# Fitting an antibody to an acidic face of CitS

This site on the sensor protein CitS from Halalkalibacterium halodurans mixes exposed hydrophobic side chains with many aspartates and glutamates, mostly on strands and loops. A binder has to cover the greasy patches without stripping the neighboring carboxylates of water and leaving them unpartnered. The antibody Fv variants below are ranked on this surface. All structures and outcomes are computed, and none has been checked by experiment.

Target sequence: AQTHEFSNKLNTISGFLQLGKIDEAVDFIQKERKIQQEWIHFFIERVNDPTVSAVLLGKISQAQELGIDVDIDPSSQLLTPLQERQQELLVTMIGNLLENAFDALLASGIENKKIYISFTDMGDDFIFEVEDNGPGIPPQLMESIFEEGFSTKEGTHRGFGLALVKKAVHELGGAIFLEEGELGGACFVLTIPKHE

Starting Fv: VH: EVQLVESGGGLVQPGGSLRLSCAASGFTFSNYVIHWVRQAPGKGLEWVARISPSHGYTRYADSVKGRFTISADTSKNTAYLQMNSLRAEDTAVYYCARGGHQWPFDSWGQGTLVTVSS VL: DIQMTQSPSSLSASVGDRVTITCRASQSIYDYVAWYQQKPGKAPKLLIYAASKLESGVPSRFSGSRSGTDFTLTISSLQPEDFATYYCQQHYSWPRTFGQGTKVEIK

Modelled complex:
């Protein structure tokens, strides 16, 4: 459905151009680009790592196509340089946490799907939080959700993603926590020491 | 110059309501988190609530959940604390403070006194 | 909720003294501790954040340190304007919580 929406936007632009409606095509493009430019400006100011910025921007674009509203806390910052291995694993962890949130929200039937992201490098540890307003995680499943091969009842959940996150964060000497989210869903918190 | 100016405090009876305002200036309001922190007379500091004005994300202390509502109007650079079902233990100076999700409170207002008394 | 246990509750000191105030967190909060100074009738003022980082404009006689869940504010040479109440605060998780305060008085 979201892939078809992107194709429809391209067709709309093409249609305006074929009909000689240049001003309408430009206006349409400017509206779509305004959202991207605001995010690019945020990342230039707040995130010193282009690879992390690219993953976040890509996931924000994907969320928009899926009808999921993603907000990043305006106080978030990642200005401290990442070691190469930290960057590689952090990119993987961020991607998997966001995909887990997408899957939970899409399966939920919740009308106003929302993800809230925050991160900081103020201390000796990097902290990343990913919160959704989907169904939470029952207490009975809190430990098992990180196990390899974990899957929800319908068998569509990618449980190996959270297991990979736990393994990756442990390799960096950090930890992952599941907290009750203020939005009513799950809140995953990563802590990663800056220095080993 | 960063400024936060609280208003709306006063005397109110238990069970009553009061709305506090925090007018902000000197910084980009939507780039920060706004907090309410209170201090009972002669006592220490207690965090009450926060809002990210650009997104409306909120959190509350358990002691006020269900009774207090924090909100913000970005067009007026103003945050609000609607306090309902007030109790004697809500008596305090209420400070508005600027911060972030995992930031300290780096700027504070002068505070406004709320007294809940029969 | 993370409890911040601050000690001492008060201390007396002379100008020029080295002053140490401690704060213990009830669980790991990494280095996400702030220290505030509050004078009577005034709002708190941020001195230290992330356990050891000095806020802009704060004199270098103020410093902070961490050992596990124990945090320390040090004033290396107390000045007349430093007589105040000091609070620690964790800025790691919600709700934000403060220590009980330490009143620093003239001896």
């Amino acid at each position: 459905a979201q892939t078809h929406e992107f194709s429809n936007k391209l067709n709309t632009i093409s249609g305006f151009l074929q009909l000689g409606k240049i001003d309408e095509a430009v206006d349409f493009i400017q509206k779509e680009r305004k959202i991207q430019q605001e995010w690019i400006h945020f990342f230039i100011e707040r995130v010193n790592d282009p690879t992390v910025s690219a993953v976040l921007l890509g996931k924000i674009s994907q969320a928009q196509e899926l009808g999921i509203d993603v907000d990043i806390d305006p106080s978030s910052q990642l200005l401290t340089p990442l070691q190469e291995r930290q960057q590689e694993l952090l990119v993987t962890m961020i991607g998997n946490l966001l995909e887990n949130a997408f899957d939970a929200l899409l399966a939920s039937g919740i009308e106003n799907k929302k993800i809230y992201i925050s991160f900081t490098d103020m201390g000796d540890d990097f902290i990343f939080e990913v919160e959704d307003n989907g169904p939470g995680i029952p207490p009975q499943l809190m430990e098992s959700i990180f196990e390899e091969g974990f899957s929800t009842k319908e068998g569509t959940h990618r449980g190996f993603g959270l297991a990979l996150v736990k393994k990756a964060v442990h390799e960096l000497g950090g930890a992952i926590f599941l907290e009750e989210g203020e939005l009513g869903g799950a809140c995953f918190v990563l802590t990663i020491p800056k220095h080993e | 110059e960063v400024q936060l100016v609280e208003s709306g405090g006063g005397l109110v009876q238990p069970g009553g309501s009061l709305r506090l305002s925090c007018a902000a200036s000197g910084f980009t309001f939507s780039n920060y988190v706004i907090h309410w922190v209170r201090q009972a007379p002669g006592k220490g500091l207690e965090w009450v609530a926060r809002i990210s004005p650009s997104h409306g994300y909120t959190r509350y202390a358990d002691s006020v959940k269900g009774r207090f509502t924090i909100s913000a109007d970005t067009s007026k650079n103003t945050a609000y604390l609607q306090m309902n079902s007030l109790r004697a233990e809500d008596t305090a100076v209420y400070y508005c403070a600027r911060g972030g999700h995992q930031w300290p409170f780096d700027s504070w207002g002068q505070g406004t006194l709320v007294t809940v008394s029969s | 909720d993370i409890q911040m246990t601050q000690s001492p509750s008060s201390l007396s000191a002379s100008v020029g003294d080295r002053v140490t105030i401690t704060c213990r967190a009830s669980q790991s909060i990494y280095d996400y501790v702030a220290w505030y100074q509050q004078k009577p009738g005034k709002a708190p003022k941020l001195l230290i954040y992330a356990a050891s980082k000095l806020e802009s404009g704060v004199p270098s006689r103020f410093s902070g340190s961490r050992s596990g869940t124990d945090f320390t504010l040090t004033i290396s040479s107390l000045q007349p304007e430093d007589f105040a109440t000091y609070y620690c605060q964790q800025h790691y998780s919600w709700p934000r919580t403060f220590g009980q305060g330490t009143k620093v008085e003239i001896k």

The prefixes H: and L: mark the binder's heavy and light chains, and residues without a prefix belong to CitS. Numbering is sequential along each chain and follows no antibody scheme. Each round modifies the incumbent, the best design so far, and is judged against it.

## Round 1: H:His101

The first replacement is H:histidine 101 to asparagine, in CDR-H3. The histidine rests against Asp73 and Ser118 and hydrogen-bonds to Ser118 and Glu129, while its backbone bonds to Ser75.

Computed binding goes down sharply, and the starting design stays. The variant cannot be placed reliably on the target. Asparagine can still form hydrogen bonds, but it probably lacks the reach and packing surface of a ring.

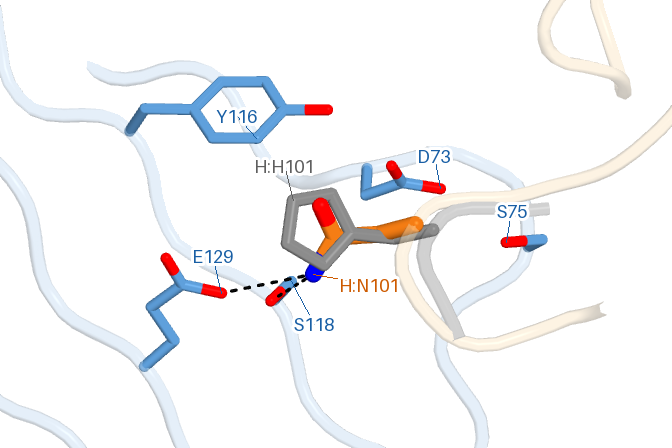
H:histidine 101 to asparagine, with the old side chain gray, the new one orange, and target residues including Asp73, Ser118 and Glu129 blue. The close-ups each come from a single predicted structure, whose polar contacts are dashed; the discussion ignores those that don't recur across predictions.

## Round 2: H:Ser52

In CDR-H2, H:serine 52 to asparagine changes a small residue that hydrogen-bonds to Asp73 and Tyr116.

The replacement is computed to be strongly unfavorable and is dropped. No trustworthy bound structure emerges. One plausible cause is crowding, since an amide needs more room than a hydroxyl.

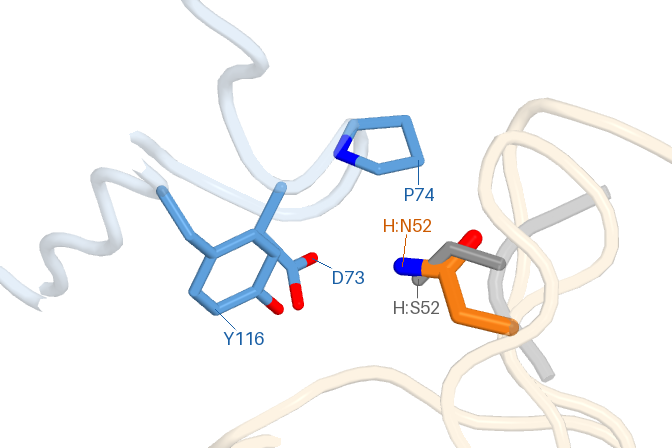
H:serine 52 to asparagine, beside Asp73, Pro74 and Tyr116.

## Round 3: L:Lys53

L:lysine 53 to glutamine removes a charge from CDR-L2. The lysine donates a hydrogen bond to the backbone of Met122 but also lies near the similarly charged Lys194.

Computed binding falls a long way, so the lysine stays. The pose is too uncertain to show why. The lysine's backbone bond, or its attraction to a broadly acidic surface, may outweigh the local repulsion.

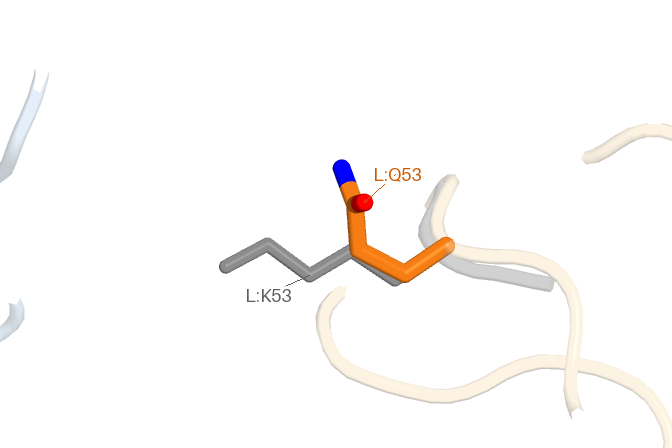
L:lysine 53 to glutamine, with the old binder overlaid on the new pose and no target residue near enough to draw.

## Round 4: H:Tyr57

H:tyrosine 57 to tryptophan enlarges a CDR-H2 ring that lies against Tyr116, Glu131 and Leu183 and hydrogen-bonds to Glu131.

The result is a large drop in computed binding, and the starting design remains the incumbent. The new contacts cannot be read with confidence. Tryptophan lacks the hydroxyl, and its wider ring may fit this space poorly.

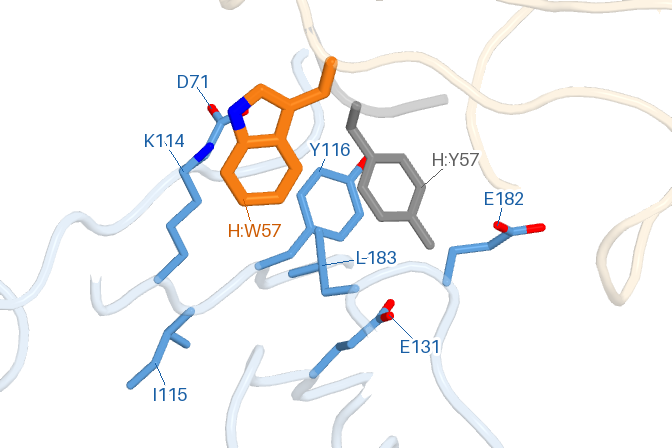
H:tyrosine 57 to tryptophan, among target residues including Tyr116, Glu131, Glu182 and Leu183.

## Round 5: H:Asn31

H:asparagine 31 to glutamate puts a charge in CDR-H1, where the asparagine only grazes Arg46, Pro74 and Ser75.

Computed binding goes up, and this variant becomes the incumbent. The glutamate sits near Glu45, a pairing of like charges that does not explain the gain. Attraction to nearby Arg46 may contribute, although this model shows no salt bridge between them.

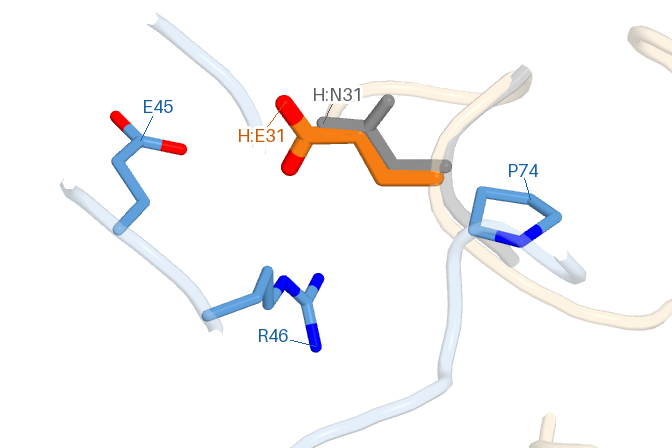
H:asparagine 31 to glutamate, near Glu45, Arg46 and Pro74.

## Round 6: H:Val33 and H:Trp103

This round pairs H:valine 33 to glutamine with H:tryptophan 103 to histidine. The valine, in CDR-H1, makes only glancing contact with Asp73 and Ser75. The tryptophan, in CDR-H3, covers Ser75 and Met122.

Together they are computed to be unfavorable, and neither is kept. H:His103 retains both neighbors and bonds to the Ser75 backbone, while H:Tyr57 picks up Asp71 and Lys114. H:Gln33 hydrogen-bonds to Asp73, but that aspartate loses its salt bridge with H:Arg50 and its bond with H:Ser52. The cost could lie in this exchange of partners or in the smaller ring over Met122.

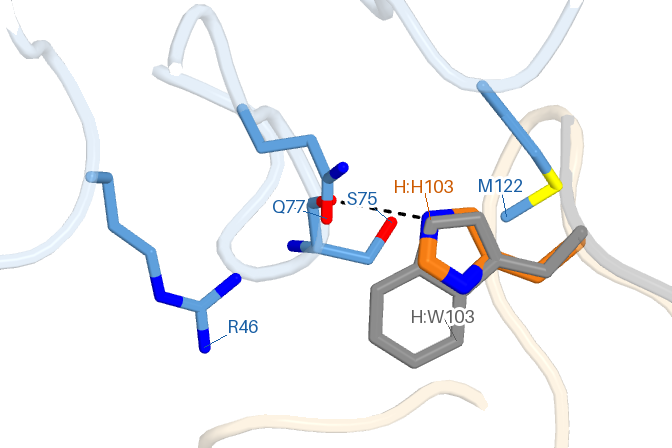
H:tryptophan 103 to histidine, with Arg46, Ser75, Gln77 and Met122.

## Round 7: H:Val33 and L:Tyr30

H:valine 33 to histidine comes with L:tyrosine 30 to histidine. The valine brushes Asp73 and Ser75, while the CDR-L1 tyrosine leans on Asp125 and Thr191 and hydrogen-bonds to the latter.

Computed binding is essentially unchanged, and the incumbent holds. H:His33 both touches and hydrogen-bonds to Asp73, and L:His30 does the same with Asp125 but gives up Thr191. H:Arg50 switches from Asp73 to Glu182, H:Ser52 loses both its bonds, and H:Tyr57 gains one to Asp71. These gains and losses may simply cancel.

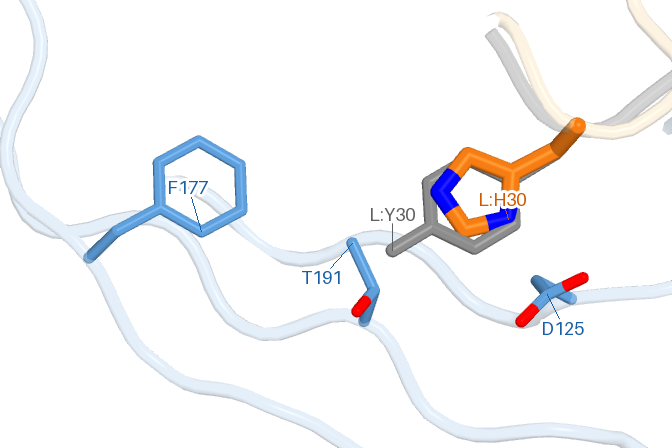
L:tyrosine 30 to histidine, beside Asp125, Phe177 and Thr191.

## Round 8: H:His55 and H:Tyr57

CDR-H2 receives H:histidine 55 to valine and H:tyrosine 57 to aspartate. The histidine contacts Asp71, Pro74 and Tyr116, with hydrogen bonds to Asp71 and the Ile72 backbone. The tyrosine still spans Tyr116, Glu131 and Leu183.

Computed binding drops steeply, and the pair is discarded. There is no dependable pose to inspect. Removing both rings from around Tyr116 and adding a carboxylate near Glu131 are both likely liabilities, but their shares cannot be separated.

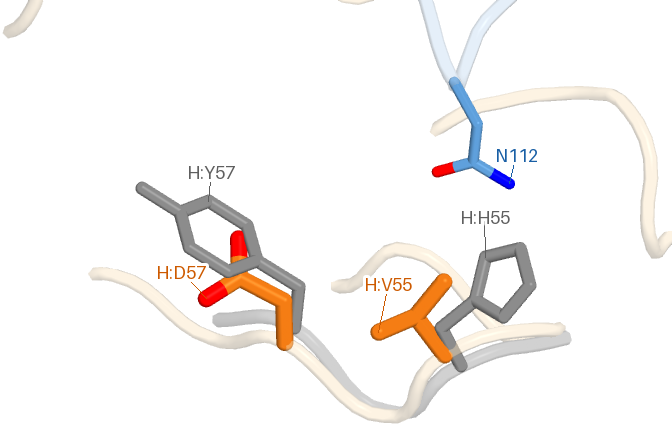
H:histidine 55 to valine and H:tyrosine 57 to aspartate, with the old binder overlaid on the new pose and Asn112 drawn.

## Round 9: H:Val33 and L:Asp31

H:valine 33 to histidine is now combined with L:aspartate 31 to serine. The valine lies at the fringe of Asp73 and Ser75. The CDR-L1 aspartate touches Gly123 and Asp124 and bonds to the Asp124 backbone, bringing the two carboxylates close.

The combination is computed to be favorable, and both replacements join the incumbent. L:Ser31 keeps the backbone bond without the negative charge. H:His33 again engages Asp73 as H:Arg50 and H:Ser52 release it. Comparison with round 7 suggests that relieving the repulsion helps, although neither replacement is tested alone.

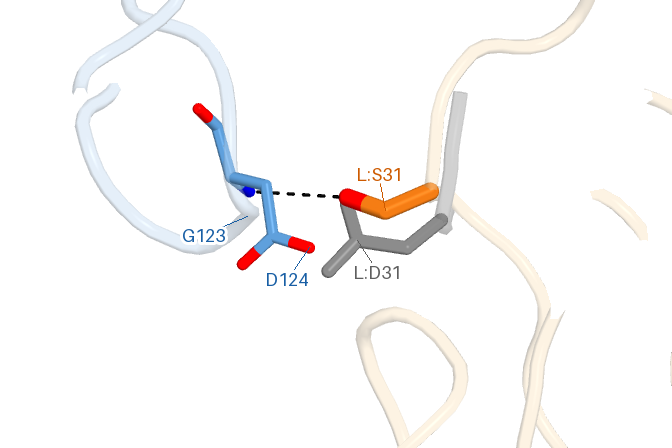
L:aspartate 31 to serine, next to Gly123 and Asp124.

## Round 10: H:Gln102

H:glutamine 102 to asparagine shortens a CDR-H3 side chain that runs along Thr120 and Ile127 and hydrogen-bonds to Glu129.

Computed binding stays about level, so the glutamine is retained. The asparagine reaches only Thr120, which suggests that the neutral amide's contacts with Ile127 and Glu129 add little.

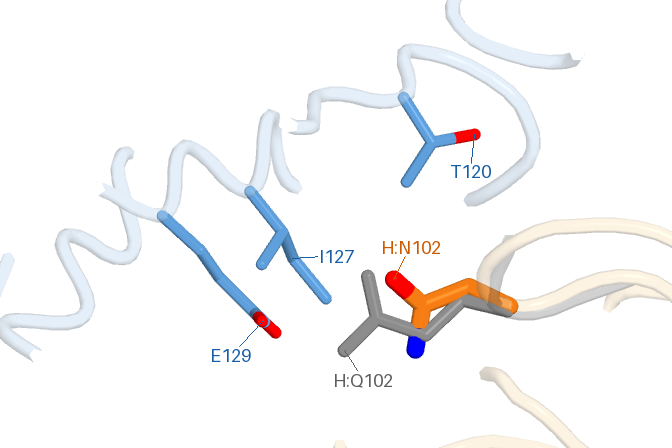
H:glutamine 102 to asparagine, with Thr120, Ile127 and Glu129.

## Round 11: H:His101 and H:Gln102

The replacements are H:histidine 101 to tyrosine and H:glutamine 102 to arginine. In the incumbent, the histidine sits against Ser118 and Glu129, bonding to Ser118 and, through its backbone, to Ser75. The glutamine meets Thr120, Ile127 and Glu129.

Computed binding rises, and both are carried forward. H:Tyr101 keeps the backbone bond, spreads over Ser118, Phe119, Thr120, Ile127 and Glu129, and hydrogen-bonds to Glu129. H:Arg102 lies on Ile127 and forms salt bridges with Glu129 and Glu179. Broader packing and complementary charge both seem suited to these strands, and the gain belongs to the pair.

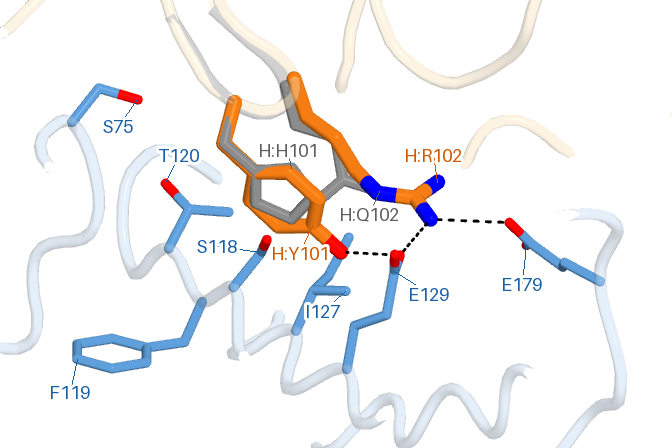
H:histidine 101 to tyrosine and H:glutamine 102 to arginine, with target residues including Ser118, Thr120, Ile127, Glu129 and Glu179.

## Round 12: H:Trp103

H:tryptophan 103 to phenylalanine trims the aromatic group that covers Ser75 and Met122.

The effect is computed to be roughly neutral, and the tryptophan stays. Phenylalanine covers the same residues. Elsewhere, L:Arg66 gains a salt bridge with Asp124 and H:Tyr101 loses touch with Ile127. A smaller nonpolar ring appears sufficient here.

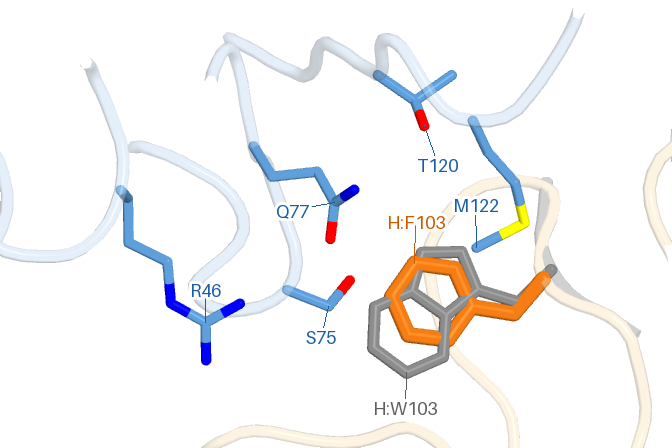
H:tryptophan 103 to phenylalanine, near target residues including Ser75, Thr120 and Met122.

## Round 13: H:Glu31

H:glutamate 31 to isoleucine removes a carboxylate that by now forms a salt bridge with Arg46 while remaining close to Glu45.

Computed binding hardly moves, leaving the incumbent in place. The isoleucine's main chain hydrogen-bonds to that of Ser75. An attraction and a repulsion disappear together, which may explain the balance and suggests that this position does not require a charge.

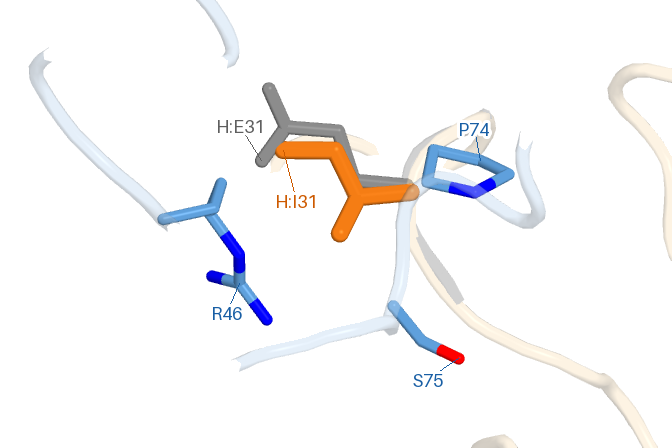
H:glutamate 31 to isoleucine, beside Arg46, Pro74 and Ser75.

## Round 14: H:His33 and H:Gly100

H:histidine 33 to leucine accompanies H:glycine 100 to serine. The histidine rests on Asp73 and hydrogen-bonds to it, while the CDR-H3 glycine just reaches Ser75.

The pair is computed to be highly unfavorable and is not adopted. The binder's placement is uncertain, so any cause is an inference. Leucine may crowd Asp73 without offering a polar partner, or serine may disturb a loop shape that depends on glycine.

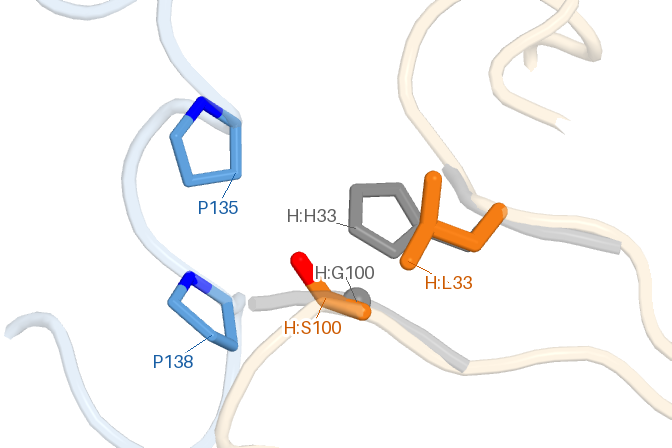
H:glycine 100 to serine and H:histidine 33 to leucine, with the old binder overlaid on the new pose and Pro135 and Pro138 drawn.

## The resulting design

The best design is the variant from round 11, whose computed binding is far above that of the start and whose interface is predicted with confidence. It differs from the start in carrying H:Glu31, H:His33, H:Tyr101, H:Arg102 and L:Ser31.

Final Fv: VH: EVQLVESGGGLVQPGGSLRLSCAASGFTFSEYHIHWVRQAPGKGLEWVARISPSHGYTRYADSVKGRFTISADTSKNTAYLQMNSLRAEDTAVYYCARGGYRWPFDSWGQGTLVTVSS VL: DIQMTQSPSSLSASVGDRVTITCRASQSIYSYVAWYQQKPGKAPKLLIYAASKLESGVPSRFSGSRSGTDFTLTISSLQPEDFATYYCQQHYSWPRTFGQGTKVEIK

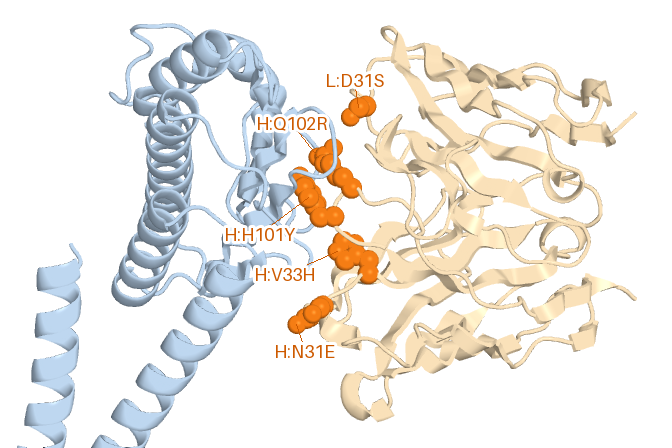
The whole final complex, with CitS pale blue, the binder pale orange, and side chains that differ from the start as orange spheres.

## What CitS wants from a binder

The predictions favor aromatic rings over the strands, with positive or hydrogen-bonding partners for the surrounding acids. At the center, H:Tyr101 covers Ser118 through Thr120, and H:Arg102 pairs with Glu129 and Glu179. H:His55 and H:Tyr57 lie against Tyr116, H:His33 supplies a polar partner for Asp73, and H:Arg50 and H:Arg59 meet Glu182.

Along the loop from Met122 to Asp125, the favored designs cover the methionine with a nonpolar ring at H:103, supported by H:Pro104 and L:Tyr49. They bond to the loop's backbone through L:Tyr32, L:Lys53 and a small neutral residue at L:31. There is latitude at H:103, where phenylalanine matches tryptophan, and at H:31, where isoleucine matches glutamate.

The predictions argue against trading the ring at H:101 for a short amide, enlarging H:Ser52 or H:Tyr57, or neutralizing L:Lys53. Paired replacements also caution, less specifically, against stripping the CDR-H2 rings, placing an acid beside Asp124, or combining leucine at H:33 with serine at H:100. Nearby like charges are not enough to condemn a residue, since both H:Glu31 and L:Lys53 have such a neighbor in the design with the highest computed binding.